The target is a bacterial DRTGG domain-containing protein, whose residues appear here without a prefix: MKIKEIAELVEGEIVGAPCDDSYEVVKAFSSDLMSDVLRFSMDETVLITGLCNNQTMRTAEMADLRVVLIGRDKQPDEEMLELAEDSDITIIKSKYSIFKLSGILYDAGIKPLY

The starting antibody Fv, with heavy (H:) and light (L:) chains each numbered sequentially, was: VH: EVQLVESGGGLVQPKGSLKLSCAASGFDFSDFSMNWVRQAPGKGLEWVARIRSESRDYVTYYADSVKDRFTISRDDSQSMLYLQMNNLKTEDTAMYYCVRGLFKYWGQGTSVTVSS VL: DIQMTQSPASLSASVGETVTITCRASGNIYYNLAWFQQKQGKSPQLLVYNSKKLMDGVPSRFSGSGSGTQYSLKINSLQPEDFGSYYCQHSFSTPFTFGGGTKLEIK

Co-folded model of the target and the binder:
Amino acid sequence: MKIKEIAELVEGEIVGAPCDDSYEVVKAFSSDLMSDVLRFSMDETVLITGLCNNQTMRTAEMADLRVVLIGRDKQPDEEMLELAEDSDITIIKSKYSIFKLSGILYDAGIKPLY
Amino acid sequence: EVQLVESGGGLVQPKGSLKLSCAASGFDFSDFSMNWVRQAPGKGLEWVARIRSESRDYVTYYADSVKDRFTISRDDSQSMLYLQMNNLKTEDTAMYYCVRGLFKYWGQGTSVTVSS
Amino acid sequence: DIQMTQSPASLSASVGETVTITCRASGNIYYNLAWFQQKQGKSPQLLVYNSKKLMDGVPSRFSGSGSGTQYSLKINSLQPEDFGSYYCQHSFSTPFTFGGGTKLEIK
Repeated sequence: MKIKEIAELVEGEIVGAPCDDSYEVVKAFSSDLMSDVLRFSMDETVLITGLCNNQTMRTAEMADLRVVLIGRDKQPDEEMLELAEDSDITIIKSKYSIFKLSGILYDAGIKPLY
Repeated sequence: EVQLVESGGGLVQPKGSLKLSCAASGFDFSDFSMNWVRQAPGKGLEWVARIRSESRDYVTYYADSVKDRFTISRDDSQSMLYLQMNNLKTEDTAMYYCVRGLFKYWGQGTSVTVSS
Repeated sequence: DIQMTQSPASLSASVGETVTITCRASGNIYYNLAWFQQKQGKSPQLLVYNSKKLMDGVPSRFSGSGSGTQYSLKINSLQPEDFGSYYCQHSFSTPFTFGGGTKLEIK
């Protein structure tokens, strides 16, 4: 699934690094526990989280994530957006809860990480 | 406190060369992309060049107006940004600004005049 | 490359008036738009990022709006310190181009 398609499904705004039209998301992982994010390979995976801070972006960079989906209508501040752009991480922000975001993507055929 | 201090501007002849420097302090320089922006006298802002951080392999980008004449570079061990300007034209006359990342922090500028 | 078309190029207004400056991008920039203010003889200052978010210390009489290719900066109840030049810029993809600028002058 393309990043733009995910953004449409979740009624989200794309911010941070420019979305790569060639990048395909196959899997999703929902967590607010950043240590869990670092335990798994995140290839072709979108991280779904309610966390919205600089540590979220640093963790995403360390995990080589390309797409982070932030729920609960949280807005990244200017420094978080700078870190995201510098790490080639596209952020999708959405009003929906983490459970609803996970359900939308699951129903659309995105696979669980495990 | 974030500070960016440009230097190396001056008067130079057409087809000449000049190297601008920017000393950065108050942040971890190696973590950030850096830019040069210029402003000709009485004119608007023009983005000139960008260099990515070490984690992005120092990839560089240039405006078409300066491509193949200007080279952006950085020395992370000294927290320095550079702009090597070659084959200068009168159209390159401007104030040159050192700018971090997504343009929150700007230096005071250094003036470059290209004139016979 | 994405080009920014900013209008008007020049604007005269009185203290207390409301003005709107617009920028059109030649392609979708997905809210990656900033507004800058520049006073005579000074470096530009970031006012608005992500199309509508104010930098700390920017008065609430400033507001940004827009989506897709169309963006605006509105200044309500102009104050003497608001006169100067304004620029939009996109940060969606290099080149990170600026609009042509708007010179806001006191009438």

All structures and binding outcomes below were computed, not measured.

The first variant was L:Y31R, in CDR-L1, where the tyrosine had packed against Glu13 on a target strand. The calculation disfavored it. The arginine formed a salt bridge with Glu13, but L:Lys52 lost its own bridge to that residue, so the swap probably just exchanged one charged partner for another at the cost of an aromatic ring.

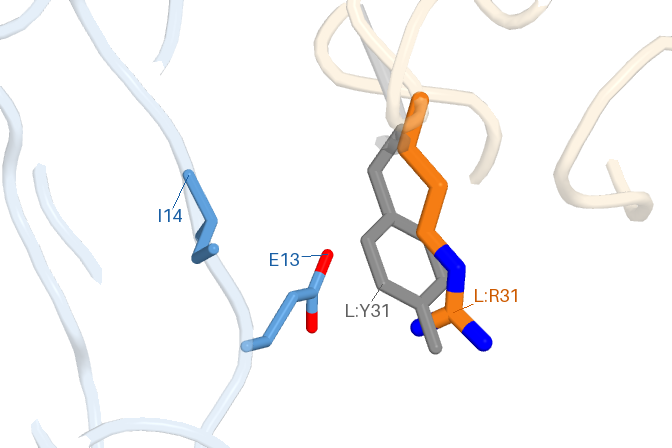
L:Y31R is shown beside Glu13 and Ile14, with the old side chain gray, the new one orange and target residues blue. These views use one predicted model apiece and draw its polar contacts as dashes; only those that persist from model to model count as bonds in the text.

Four swaps came together in H:F32L/H:L102G/L:N50R/L:S93D. H:Phe32 had rested on Glu82, H:Leu102 in CDR-H3 on the helical residues Leu81, Glu82 and Glu85, and L:Asn50 on Leu81, while L:Ser93 only grazed Pro18. The set was predicted to be very harmful, and no reliable bound arrangement emerged. Stripping nonpolar bulk from against the helix is a plausible cause, though no single swap can be blamed.

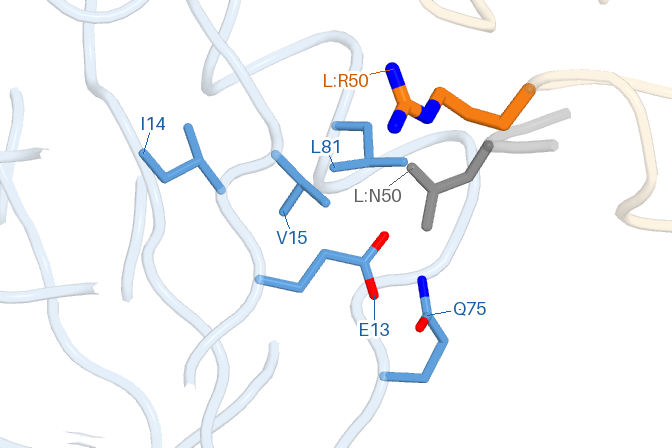
L:N50R is shown with Glu13, Ile14, Val15, Gln75 and Leu81.

L:Y49H changed a framework tyrosine that lay against Asp77, Glu78 and Leu81 and hydrogen-bonded to the Glu78 backbone. This lone swap was strongly disfavored by the calculation, which could no longer place the antibody with confidence. The smaller, more polar histidine presumably could not match tyrosine's reach or its cover of Leu81.

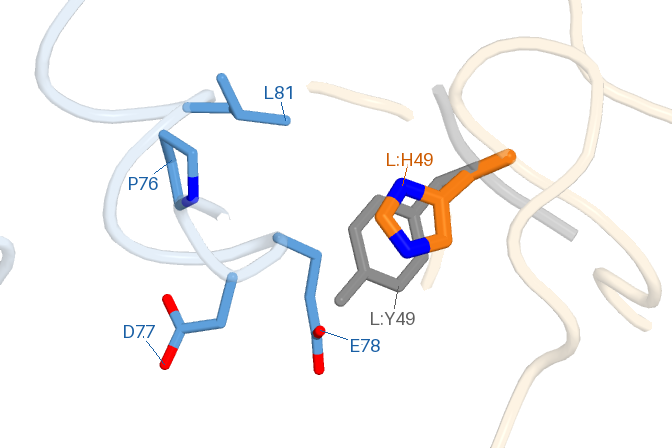
L:Y49H is shown with Pro76, Asp77, Glu78 and Leu81.

H:R56Q/H:L102Y altered the leucine on the helix along with a CDR-H2 arginine that touched Asp86 and Ser87, bonded to the Ser87 backbone and paired with Asp88. The prediction was that the pair did great harm, with no trustworthy pose to inspect. Tyrosine may have been too large for the leucine's place, and glutamine cannot form a salt bridge, but these effects were not separated.

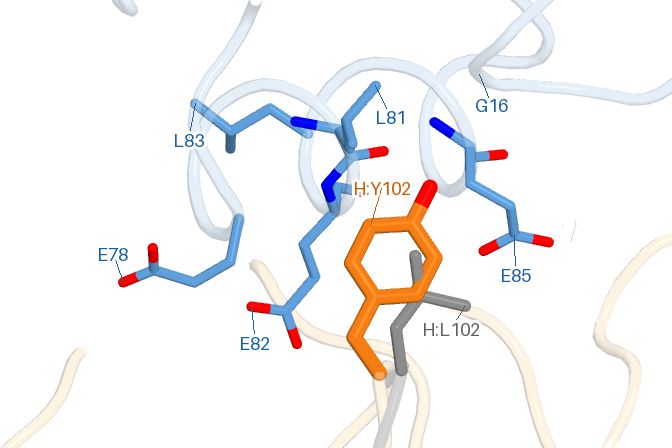
H:L102Y, laid onto the parent's pose, is shown with Glu78, Leu81, Glu82 and Glu85.

H:R52K kept a positive charge in CDR-H2, where the arginine had bridged to Asp88 and bonded to the backbones of Glu85 and Asp86. The calculation favored it, and it became the parent. Lysine retained the Glu85 backbone bond and formed salt bridges with both Glu85 and Asp88, suggesting that its compact charged tip fitted better between the two carboxylates. Nearby, H:Ser53 gained a backbone hydrogen bond to Asp86.

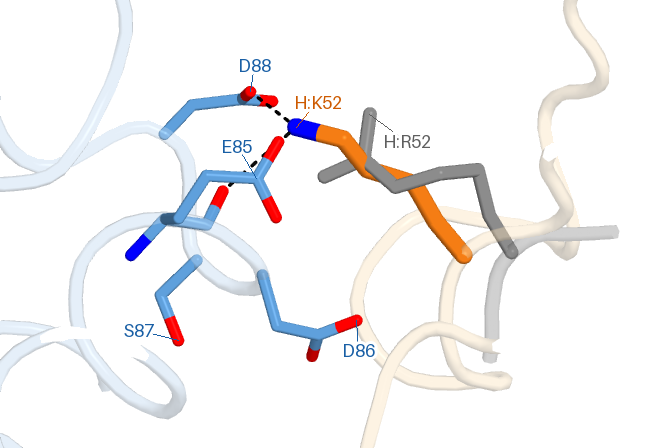
H:R52K is shown with Glu85, Asp86, Ser87 and Asp88.

Next came H:D31Y/L:K53N/L:M55V/L:F92M. H:Asp31 had only skimmed Arg58, Leu83 and Asp86, and L:Lys53 lay on Gln75, close to the like charge of Lys93. L:Met55 touched Glu78, and L:Phe92 touched Cys19. The combination was predicted to be helpful, and all four swaps were carried forward. The new tyrosine packed on Arg58, the asparagine stayed on Gln75, the valine hardly reached Glu78 and the methionine met Pro18. Relief of the repulsion with Lys93 may have contributed, but no swap was tested alone.

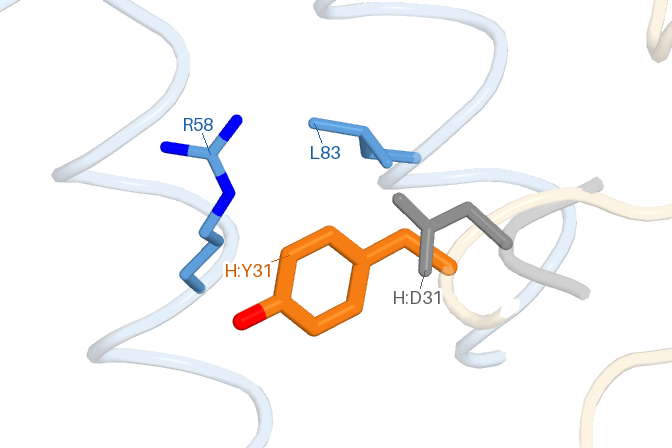
H:D31Y is shown with Arg58 and Leu83.

In H:Y31D/H:R56Q/L:Y31S/L:N53R, the outgoing residues were H:Tyr31 on Arg58, H:Arg56 at Asp86, Ser87 and Asp88, L:Tyr31 at the fringe of Glu13, and L:Asn53 on Gln75. Together the swaps were predicted to be harmless but no improvement, so the parent stayed. H:Asp31 paired with Arg58 and L:Arg53 bonded to the Pro76 backbone. However, H:Gln56 kept only packing contacts, L:Ser31 had no stable partner, and H:Lys52 lost its bonds to Glu85. Gains and losses may have cancelled.

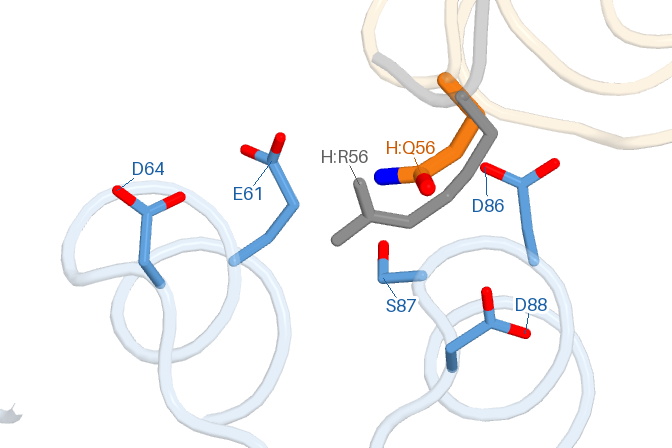
H:R56Q is shown with Glu61, Asp86, Ser87 and Asp88.

H:S53L/H:L102R/L:Y31V/L:Y49E replaced a serine hydrogen-bonded to Asp86, the leucine and tyrosine that shared Leu81, and the tyrosine grazing Glu13. The calculation weighed heavily against this variant and found no dependable pose. Likely liabilities included losing the serine hydroxyl, putting a glutamate beside Asp77 and Glu78, and surrounding Leu81 with charges.

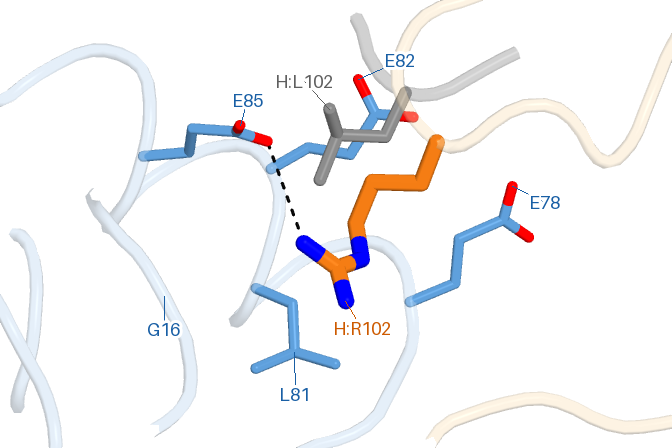
H:L102R is shown with Glu78, Leu81, Glu82 and Glu85.

H:R100S/L:Y49F removed a CDR-H3 arginine that bridged to Glu79 and Glu82, and the hydroxyl of the tyrosine on Asp77, Glu78 and Leu81. The predicted harm was large. Serine managed just a hydrogen bond to Glu82, while phenylalanine kept Glu78 and Leu81 but left Asp77. Losing a positive charge against so acidic a surface seems a likely cause, although the missing hydroxyl may also have mattered.

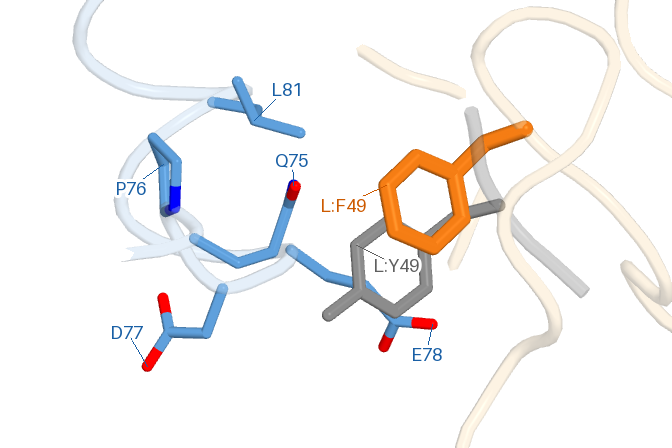
L:Y49F is shown with Asp77, Glu78 and Leu81.

H:Y31D/L:S91G exchanged the tyrosine on Arg58 and a CDR-L3 serine that had no consistent target contact. This pair was favored by the calculation and became the parent. The restored aspartate formed a salt bridge with Arg58, and the glycine brushed Pro18. H:Ser33, H:Arg50 and H:Lys52 added contacts at Glu85 or Asp86, though H:Arg100 let go of Glu79. Because aspartate and tyrosine at heavy position 31 had each appeared in a favored variant, the gain may owe as much to a small resettling of the interface as to the salt bridge.

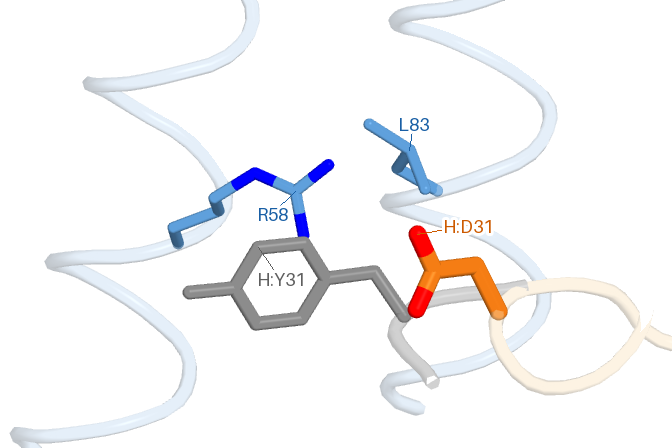
H:Y31D is shown with Arg58 and Leu83.

The following variant was H:F32H/H:L102P/L:N32Q/L:V55A. H:Phe32 had covered Glu79 and Glu82, and H:Leu102 had added a backbone bond to Glu82 to its helix packing. L:Asn32 bonded to the Ile14 backbone, and L:Val55 scarcely met Glu78. The set was strongly disfavored. Histidine bonded to Glu82 and Asp86, glutamine kept the backbone bond while packing on Ile14 and Val15, and alanine remained marginal. Proline, which has no backbone NH, touched only Glu82. That retreat from Leu81 and Glu85 is the leading suspect, though H:Asp31, H:Ser33 and H:Lys52 also lost polar contacts.

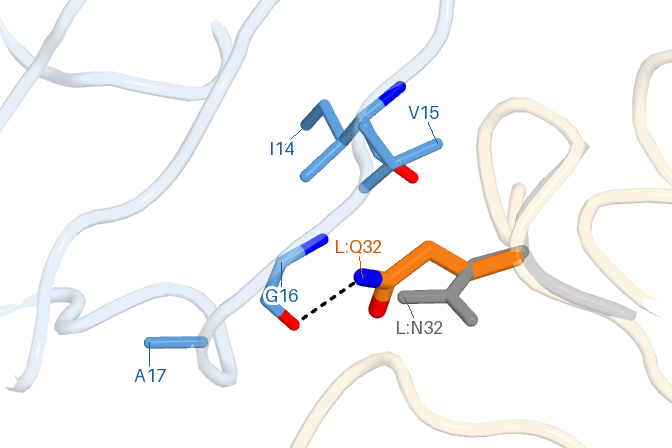
L:N32Q is shown with Ile14, Val15, Gly16 and Ala17.

H:L102M/L:S93T made two conservative swaps, at the leucine spanning Leu81, Glu82 and Glu85 and at the serine on the edge of Pro18. They were predicted to be very harmful. Threonine stayed peripheral, near Pro18 and Cys19, while methionine kept the two glutamates but lost Leu81 and the backbone bond. This suggests that leucine's branched shape mattered beyond its hydrophobicity, although the swap was not isolated.

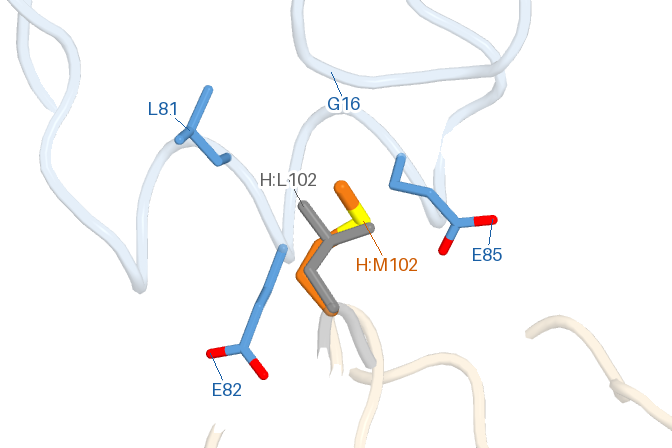
H:L102M is shown with Leu81, Glu82 and Glu85.

H:S33V/H:R56Q changed a CDR-H1 serine that hydrogen-bonded to Glu85 and Asp86, and the arginine that lay on Ser87 and bonded to its backbone. The calculation disfavored the pair. Valine merely packed on Glu85, glutamine bonded to the Asp86 backbone instead, and H:Asp31 and H:Lys52 each lost a polar contact. A nonpolar side chain probably served the two carboxylates less well than a hydroxyl had.

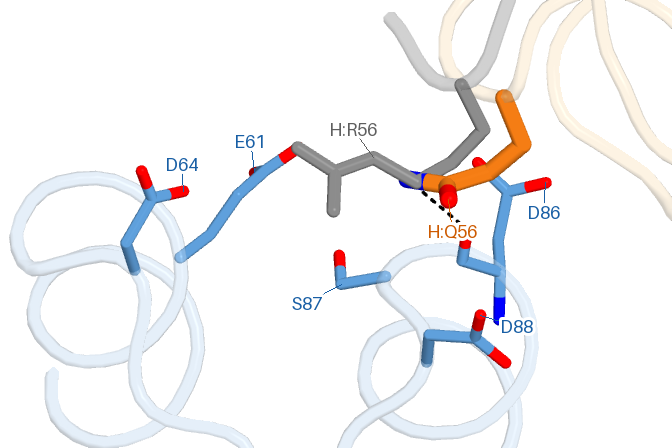
H:R56Q is shown with Glu61, Asp86, Ser87 and Asp88.

H:R56Q/L:M92Y combined the same arginine swap with a change to the CDR-L3 methionine, which packed on Ile14 and shared a backbone hydrogen bond with Cys19. Considerable harm was predicted. Tyrosine lost both contacts and sat on Pro18, glutamine only packed on Asp86 and Ser87, and three heavy-chain contacts with Glu85 disappeared. Since H:R56Q had once been tolerated in other company, the bulkier tyrosine may have driven the loss by shifting the antibody.

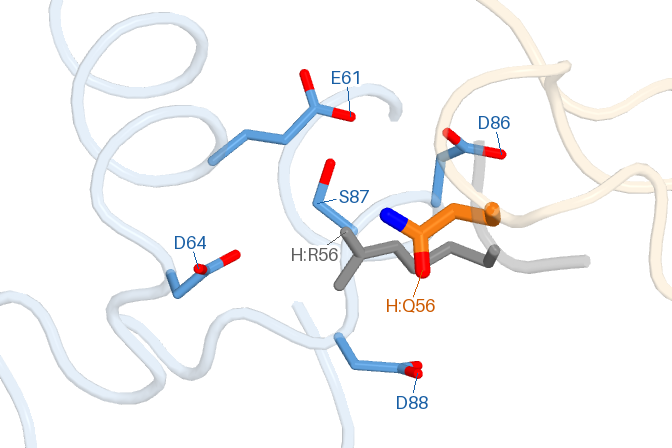
H:R56Q is shown with Glu61, Asp86, Ser87 and Asp88.

H:G101S added a small side chain in CDR-H3, where the glycine had only just reached Glu82. It was predicted to be harmless, with no real gain, and was not kept. The serine packed on Glu82 and bonded to Glu85, but H:Leu102 lost its backbone bond to Glu82, apparently an even trade.

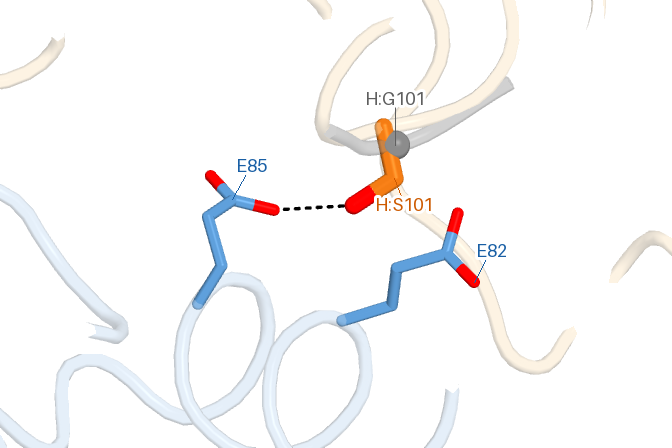
H:G101S is shown with Glu82 and Glu85.

H:F32H/L:T94I replaced the phenylalanine on Glu79 and Glu82 and a CDR-L3 threonine with no lasting target contact. The calculation favored it, and both swaps were kept. Histidine hydrogen-bonded to Glu82, while isoleucine likewise stayed off the target. A polar ring plausibly suits this acidic spot, which would point to the other swaps in the earlier H:F32H variant as the source of its harm. Still, the H:Asp31 salt bridge and the H:Leu102 backbone bond were lost, so the contacts only partly explain the gain.

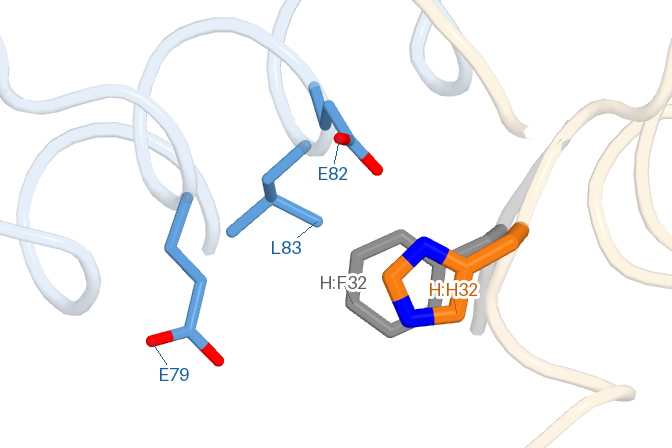
H:F32H is shown with Glu79, Glu82 and Leu83.

That variant was the best overall, strongly favored over the start and with a confidently predicted interface. It carried H:F32H/H:R52K/L:K53N/L:M55V/L:S91G/L:F92M/L:T94I: VH: EVQLVESGGGLVQPKGSLKLSCAASGFDFSDHSMNWVRQAPGKGLEWVARIKSESRDYVTYYADSVKDRFTISRDDSQSMLYLQMNNLKTEDTAMYYCVRGLFKYWGQGTSVTVSS VL: DIQMTQSPASLSASVGETVTITCRASGNIYYNLAWFQQKQGKSPQLLVYNSKNLVDGVPSRFSGSGSGTQYSLKINSLQPEDFGSYYCQHGMSIPFTFGGGTKLEIK

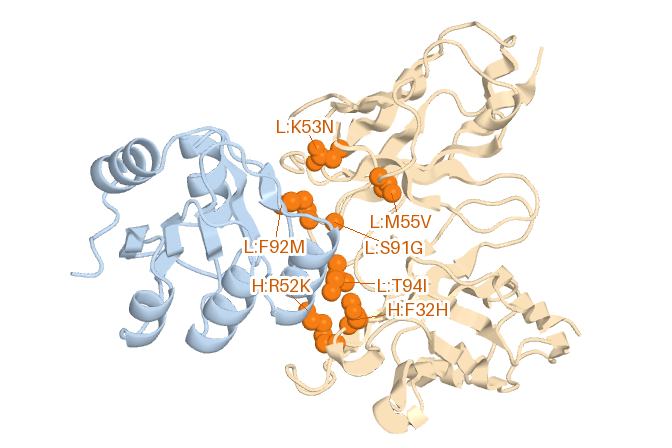
The final complex is shown with the target pale blue, the binder pale orange and the side chains that differ from the start as orange spheres.

Against this target, the predictions favored positive charges and hydrogen-bond donors along the acidic surface from Glu78 to Asp88. H:Lys104 met Glu78, H:Arg100 and H:His32 met Glu82, and H:Arg50 met Glu85. H:Lys52, preferred over arginine, spanned Glu85 and Asp88, while H:Arg56 reached Glu61 and Asp88. The small hydroxyl side chains of H:Ser33 and H:Ser53 held Asp86.

Amid those charges, the predictions favored covering Leu81 with the branched H:Leu102 and the aromatic L:Tyr49. Every variant that changed either was strongly disfavored, though only L:Y49H showed this in isolation. The rest of the light chain supplied L:Tyr30, L:Asn32 and the flexible L:Met92 around Ile14, L:Tyr31 and L:Lys52 at Glu13, and the neutral L:Asn53 at Gln75.

The calculations argued against disturbing the Leu81 packing, against placing a second positive charge at Glu13 and, less certainly, against removing charges or hydroxyls from the acidic surface or putting tyrosine at light position 92. A new polar contact brought no predicted gain in either single swap where it came at the expense of a neighbor's.